# Tuning a nanobody against a HEPN domain protein

The target is a HEPN domain-containing protein from Sulfolobaceae, possibly a single domain of a longer chain.

Target sequence: MAKWFEKSDKDKEVAYLLLDKGYYPEACFHAVMAVELRLKGVLVQTTGGIIYTHSIKRLLDEVAKIKNLQLNDKILDCANYLSLMYLGSRYPEEEIIDMDRSEGEKCVRCMETILSII

Starting nanobody (VHH): QVQLQESGGGLVQAGGSLRLSCAKSGRTLFNISMGWFRQAPGKEREFVAAIVTEVDSTNYADSVKGRFTILRDKGMNTAYLQMNSLEPEDTAVYYCAAKVVLEGAVGPETFWGQGTQVTVSS

The two are predicted to dock like this:
């Protein structure tokens, strides 16, 4: 259990370093990983079970049910954005170098937003 | 540098209301949350309320739920704490806090105000 949160924290640190250095697709990938691992860690901690999905939205919906959190449209937009960016990073047809700073920053901002409500 | 300025504290009778304000100044890459903490004499600083600025998600300590409301003002970087049905045990120094990301930072950072005294007499 502590290993899920520790791994999440390390991916978060890496995301910030890569954002600062201009590696925006890589920063986004690690931001997505940090959120996924944190959500999975919360679910393992609270339910003892593992959910085999990479969908940030599905994981967030499950955590929200357990913690009785209200998810507004802005939160869901962040979760959907991160889910989309995860799918894009899984398929090698995407040119990672084309992601600009604003997209990288949005990934980190959405990461922090989701982490702040869970 | 980020700076926070609280206002609105004072003396109020039990059952009364106060509204605290916190103005944030200084450049940030983005803002994560703003909130309020309080510290009564001889006690540790305790959480009161917070709002996640991008999405307006709020959270409250159990001891203030239903009595206190955290709000923010768009475009002003200001958070408010509306405190209703005040009780003597709400007497404390109230601190504003802002969690932000600075340009070039390796993670979020929390900044604190200097505090404002709230005294509730019975």
């Amino acid at each position: 259990m502590a290993k899920w949160f520790e791994k999440s924290d390390k991916d978060k640190e890496v995301a910030y370093l890569l954002l600062d250095k201009g590696y925006y697709p890589e920063a986004c990938f690690h931001a997505v990983m940090a959120v996924e691992l944190r959500l999975k860690g919360v679910l393992v901690q609270t339910t003892g079970g593992i959910i085999y999905t990479h969908s940030i939205k599905r994981l967030l919906d499950e955590v929200a049910k357990i913690k009785n959190l209200q998810l507004n449209d802005k939160i869901l937009d962040c979760a959907n954005y991160l889910s989309l960016m995860y799918l894009g990073s899984r398929y090698p047809e995407e040119e990672i170098i084309d992601m600009d700073r604003s997209e990288g920053e949005k990934c980190v901002r959405c990461m922090e937003t989701i982490l702040s409500i869970i | 540098q980020v700076q926070l300025q609280e206002s609105g504290g004072g003396l109020v009778q039990a059952g009364g209301s106060l509204r605290l304000s916190c103005a944030k100044s200084g450049r940030t890459l983005f803002n994560i949350s703003m909130g309020w903490f309080r510290q009564a004499p001889g006690k540790e600083r305790e959480f009161v309320a917070a709002i996640v600025t991008e999405v307006d998600s709020t959270n409250y300590a159990d001891s203030v739920k239903g009595r206190f409301t955290i709000l923010r003002d768009k475009g002003m970087n200001t958070a408010y704490l509306q405190m209703n049905s005040l009780e003597p045990e709400d007497t404390a120094v109230y601190y504003c806090a802002a969690k932000v990301v600075l340009e070039g930072a390796v993670g979020p950072e929390t900044f604190w105000g200097q505090g404002t005294q709230v005294t509730v007499s019975s």

Residues are numbered sequentially along each chain, not by an antibody scheme. All structures and binding effects here are computed predictions, with no experimental measurements behind them.

The site on the target is mostly helical. It includes Tyr16 and Leu17, Lys74 and Ile75, and a stretch from Glu105 to Ile117, with Asn72 in a loop. The nanobody reaches it with all three binding loops, CDR1, CDR2 and CDR3. Each round swaps residues in the current lead, the best design so far, which at first is the starting nanobody.

## Round 1: Glu103 to Trp

Swapping Glu103 in CDR3 to Trp puts the design far behind in the prediction. The glutamate forms a salt bridge with the target's Arg101, but also sits near the like-charged Glu105. The tryptophan variant cannot be placed reliably on the target, so its contacts are unknown. The bulky indole may be hard to accommodate, and the swap is dropped.

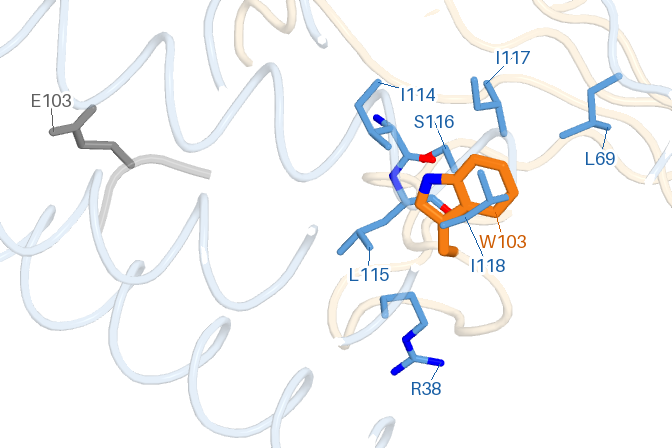
Glu103 to Trp, overlaid on the earlier pose, with target Arg38, Leu69 and Ile114 to Ile118; in the close-ups, old side chains are gray, new ones orange and target residues blue. Each close-up shows one of several predicted models, with close polar atoms joined by dashes; the text counts only contacts that most of the models share.

## Round 2: Positions 29, 32 and 52

Leu29 to Arg and Ile32 to His in CDR1, with Val52 to Leu in CDR2, rank far worse. In the lead, Leu29 only grazes the target's Arg101 and Glu105, Ile32 rests on Glu112, and Val52 lies against Ser116 and Ile117. No dependable complex emerges for the variant. Added charge or altered shape could be responsible, but the swaps cannot be judged separately. None is kept.

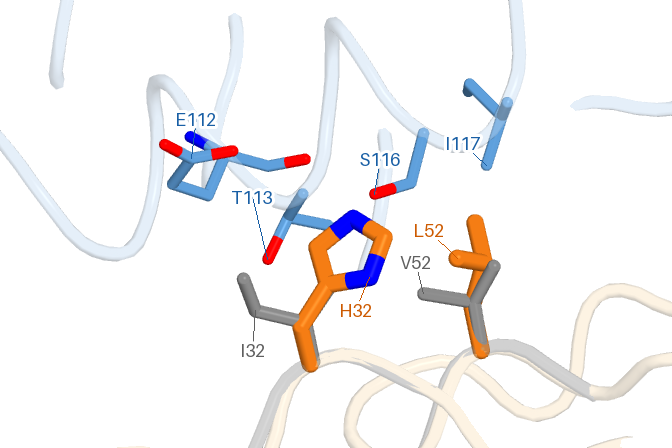
Ile32 to His and Val52 to Leu, overlaid on the earlier pose, with target Glu112, Thr113, Ser116 and Ile117.

## Round 3: Positions 30, 54 and 107

With Phe30 to Leu, Glu54 to Asp and Gly107 to Ile, one in each loop, the design ranks worse. Phe30 covers the target's Val108, Arg109 and Glu112, Glu54 forms a salt bridge with Arg109, and Gly107 brushes Tyr16. Leucine offers less surface than the ring, aspartate shortens the acid's reach, and isoleucine restricts the backbone. Any of these might explain the variant's uncertain placement, and the lead stands.

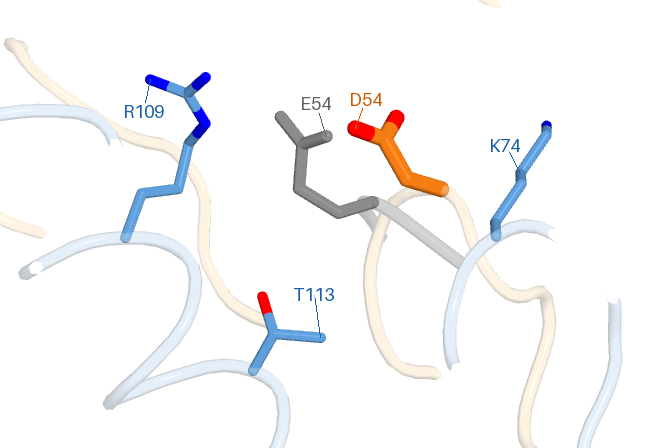
Glu54 to Asp, overlaid on the earlier pose, with target Lys74, Arg109 and Thr113.

## Round 4: Positions 54, 107 and 108

Glu54 to Asp, Gly107 to Thr and Pro108 to Thr together come out far behind in the prediction. Pro108 normally sits against the target's Tyr16 and Glu112, whereas the variant has no clear binding arrangement. Replacing adjacent glycine and proline residues may reshape CDR3, though the shorter acid could also matter. All three swaps are discarded.

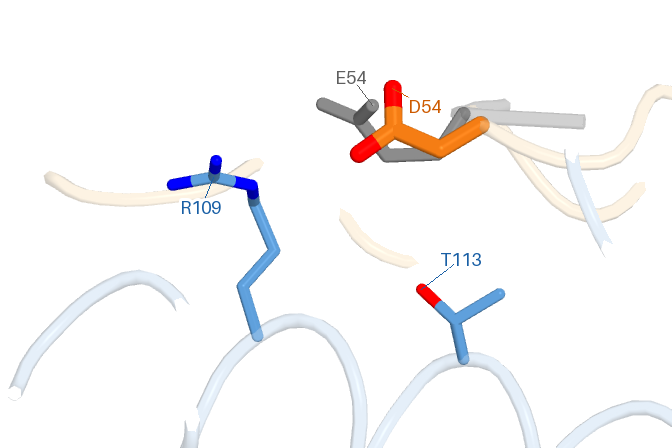
Glu54 to Asp, overlaid on the earlier pose, with target Arg109 and Thr113.

## Round 5: Positions 29, 107 and 108

Combining Leu29 to Tyr, Gly107 to Thr and Pro108 to Gly gives a design that ranks far worse. Its position on the target is unresolved. Glycine lacks the proline ring that meets the target's Tyr16 and Glu112, and it may loosen the loop, but the other swaps could share the blame. The lead is unchanged.

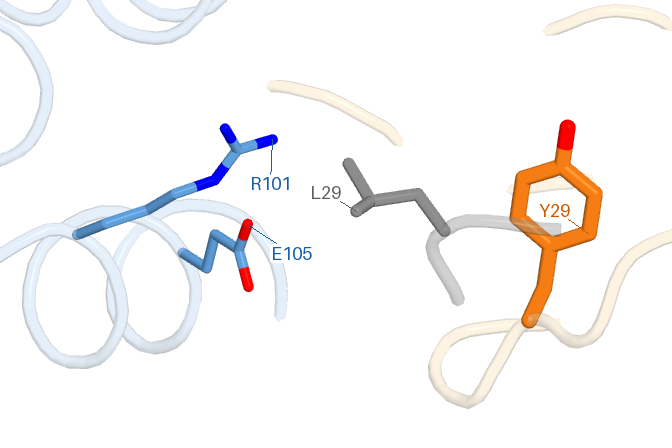
Leu29 to Tyr, overlaid on the earlier pose, with target Arg101 and Glu105.

## Round 6: Glu54 to Ala

On its own, Glu54 to Ala falls far behind in the prediction. The glutamate both lies along the target's Arg109 and pairs with its positive charge. Alanine has neither the length nor the charge to do this, which plausibly explains why no trustworthy complex is found. Glu54 stays.

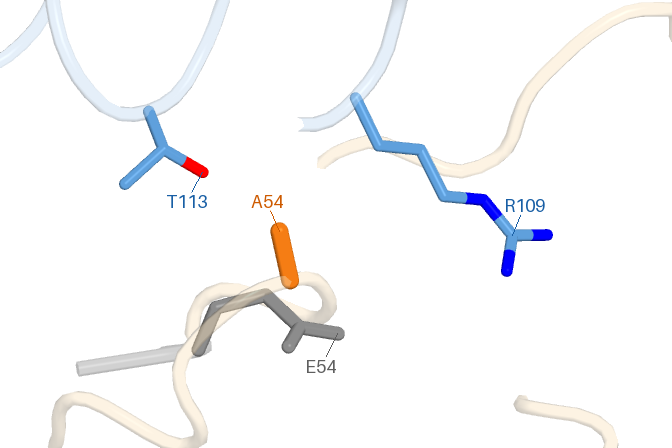
Glu54 to Ala, with target Arg109 and Thr113.

## Round 7: Phe30 to Asn

The single swap Phe30 to Asn ranks far worse. The phenyl ring spans the target's Val108, Arg109 and Glu112, and even those charged residues have nonpolar stems that a ring can cover. A small polar amide is probably a poor substitute, and the variant finds no convincing fit. The lead keeps Phe30.

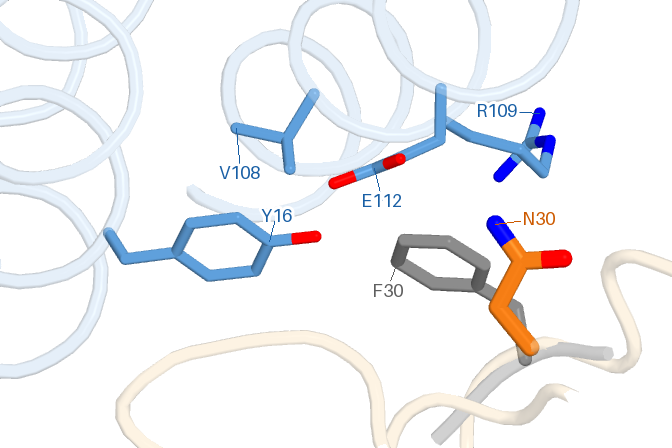
Phe30 to Asn, overlaid on the earlier pose, with target Tyr16, Val108, Arg109 and Glu112.

## Round 8: Glu54 to Gly

Changing Glu54 to Gly leaves the design far behind in the prediction. No side chain remains to pair with the target's Arg109, and the modelled placement becomes unreliable. Extra flexibility may contribute, but the lost contact would account for the alanine result too. The swap is set aside.

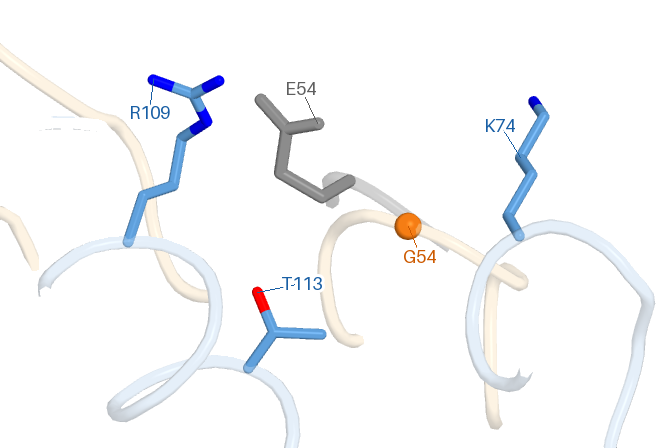
Glu54 to Gly, overlaid on the earlier pose, with target Lys74, Arg109 and Thr113.

## Round 9: Glu54 to Thr

With Glu54 swapped to Thr, the nanobody ranks far worse. Threonine can form hydrogen bonds, but it is short and neutral, and this variant also lacks a well-defined complex. Polarity alone seems insufficient opposite the target's Arg109, so the glutamate remains.

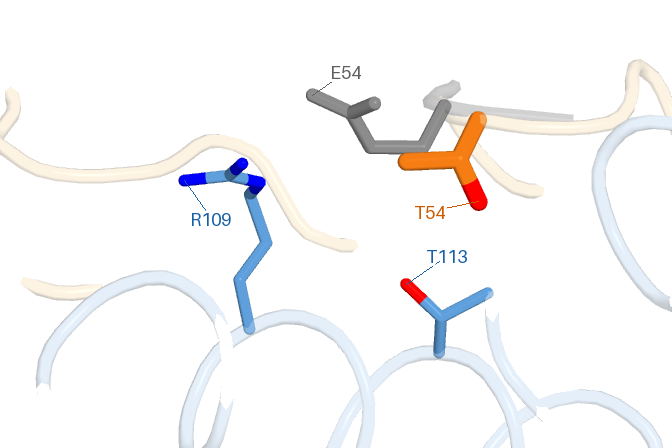
Glu54 to Thr, overlaid on the earlier pose, with target Arg109 and Thr113.

## Round 10: Ile32 to Val

Ile32 to Val in CDR1 comes out ahead in the prediction. Valine is one carbon smaller, keeps the branched nonpolar shape and still rests on the target's Glu112. Over in CDR3, Val106 gains a contact with the target's Leu17. The trim may let the nanobody settle a little differently, although that link is an inference. This design becomes the current lead.

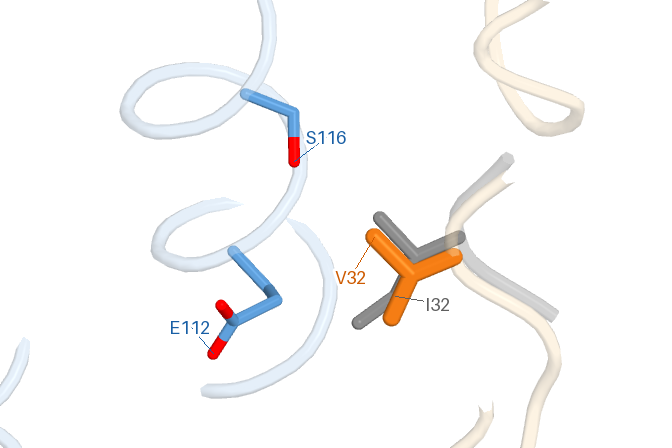
Ile32 to Val, with target Glu112 and Ser116.

## Round 11: Val106 to Thr

Replacing Val106 in CDR3 with Thr ranks worse. The two side chains are similar in shape, with a hydroxyl in place of a methyl, and both touch the target's Leu17. The contacts therefore do not explain the drop. The lead retains Val106.

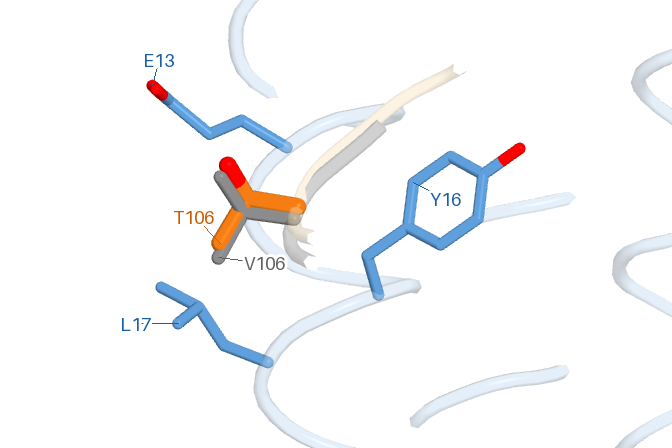
Val106 to Thr, with target Glu13, Tyr16 and Leu17.

## Round 12: Positions 30, 32 and 108

Phe30 to Trp, Val32 to Leu and Pro108 to Leu land far behind in the prediction. All three original residues touch the target's Glu112, and every replacement is larger. Crowding is a reasonable guess, but the variant's placement is too uncertain to confirm it or single out a swap. None carries forward.

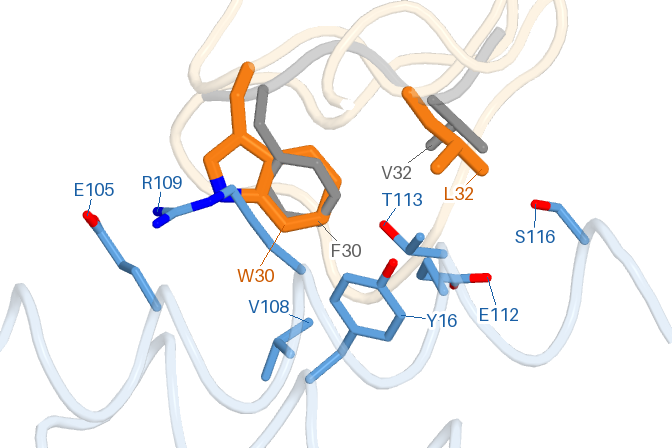
Phe30 to Trp and Val32 to Leu, with target Tyr16, Val108, Arg109, Glu112 and their neighbors.

## Round 13: Phe30 to Gln

When Phe30 becomes Gln, the design ranks far worse. Glutamine is longer than asparagine, yet it too yields no credible complex. The patch formed by the target's Val108, Arg109 and Glu112 appears to favor a broad nonpolar face over an amide. Phe30 stays in place.

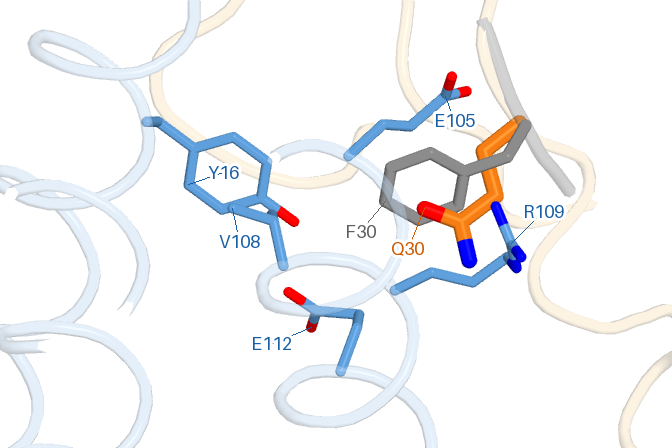
Phe30 to Gln, overlaid on the earlier pose, with target Tyr16, Glu105, Val108, Arg109 and Glu112.

## Round 14: Positions 29, 30 and 107

The set of Leu29 to Ala, Phe30 to Asn and Gly107 to His comes out far behind in the prediction. In the current lead, Leu29 leans on the target's Glu105 and Gly107 skims Tyr16, while the variant's contacts cannot be established. Asn30 was costly alone in round 7 and may be enough to explain this result. The set is dropped.

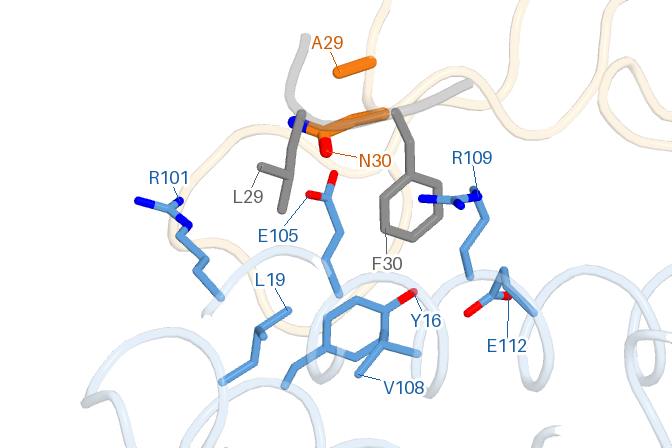
Phe30 to Asn and Leu29 to Ala, overlaid on the earlier pose, with target Glu105, Val108, Arg109, Glu112 and their neighbors.

## Round 15: Positions 31, 57 and 106

Asn31 to Thr, Ser57 to Tyr and Val106 to Thr together rank better. Position 31 in CDR1 has no lasting contact before or after. In CDR2, Ser57 only just reaches the target's Ile117, whereas Tyr57 lies against both Ile75 and Ile117. Thr106 touches the target's Tyr16 as well as Leu17, and the binder's Val52 trades its Ser116 contact for Thr113.

An aromatic ring suits the two nonpolar isoleucines, and Thr106 alone ranked worse, so Tyr57 is a plausible source of the gain. It is not tested alone, however, and the credit belongs to the combination. All three swaps enter the new lead.

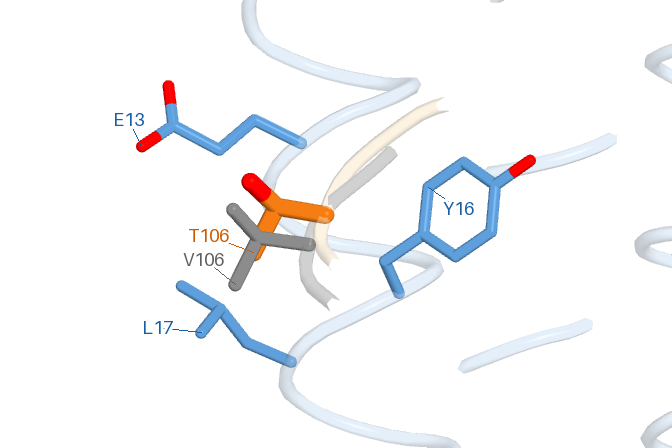
Val106 to Thr, with target Glu13, Tyr16 and Leu17.

## Round 16: Glu103 to Tyr

Glu103 to Tyr in CDR3 moves the design ahead in the prediction. In the lead, the glutamate pairs with the target's Arg101 but lies close to the negative Asp20. Tyrosine gives up both the attraction and the repulsion, and makes no persistent contact of its own. Relief from the repulsion may help, but tryptophan also removed the charge and ranked far worse, albeit in an earlier lead. The contacts do not explain that difference. Tyr103 is kept.

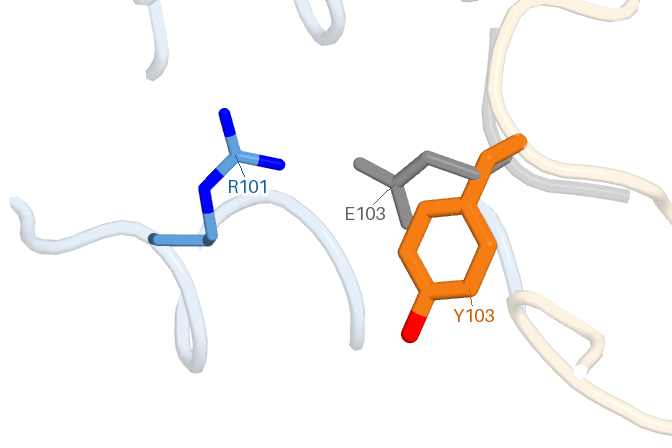
Glu103 to Tyr, with target Arg101.

## The resulting design

The best design overall comes from round 16. It carries Asn31 to Thr, Ile32 to Val, Ser57 to Tyr, Glu103 to Tyr and Val106 to Thr. It ranks far better than the starting nanobody, and its interface is predicted with confidence.

Final nanobody: QVQLQESGGGLVQAGGSLRLSCAKSGRTLFTVSMGWFRQAPGKEREFVAAIVTEVDYTNYADSVKGRFTILRDKGMNTAYLQMNSLEPEDTAVYYCAAKVVLYGATGPETFWGQGTQVTVSS

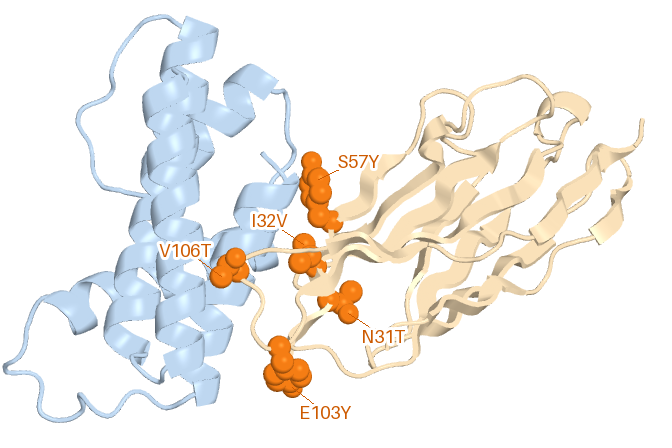
The whole final complex, with the target pale blue, the binder pale orange and the side chains that differ from the start as orange spheres.

## What this target wants from a binder

The predictions favor two anchors around the target's Arg109. One is Phe30, whose ring also covers Val108 and Glu112. The other is Glu54, a long acid that forms the salt bridge and touches Thr113. Amides at 30 and small neutral residues at 54 are best avoided. Leu30, Trp30 and Asp54 appear only in combinations that ranked worse, so their individual effects are unknown.

The rest of CDR2 supplies mostly nonpolar cover in the model. Val52 meets the target's Thr113 and Ile117, and the Tyr57 ring meets Ile75 and Ile117. Val55 lies against Lys74, Ile75 and Thr113 and makes a backbone hydrogen bond to Asn72, while the acidic Asp56 pairs with Lys74.

Elsewhere, compact side chains line the modelled interface: Leu29 on the target's Glu105, Val101 on Tyr16, Pro108 on Glu112, and Thr106 on Glu13, Tyr16 and Leu17. The predictions prefer valine to isoleucine at 32, and support Thr106 only alongside Thr31 and Tyr57. At 103 they favor tyrosine and caution against tryptophan, and the salt bridge there appears dispensable. Every combination that altered Gly107 or Pro108 ranked worse, so the cautious choice is to keep that pair.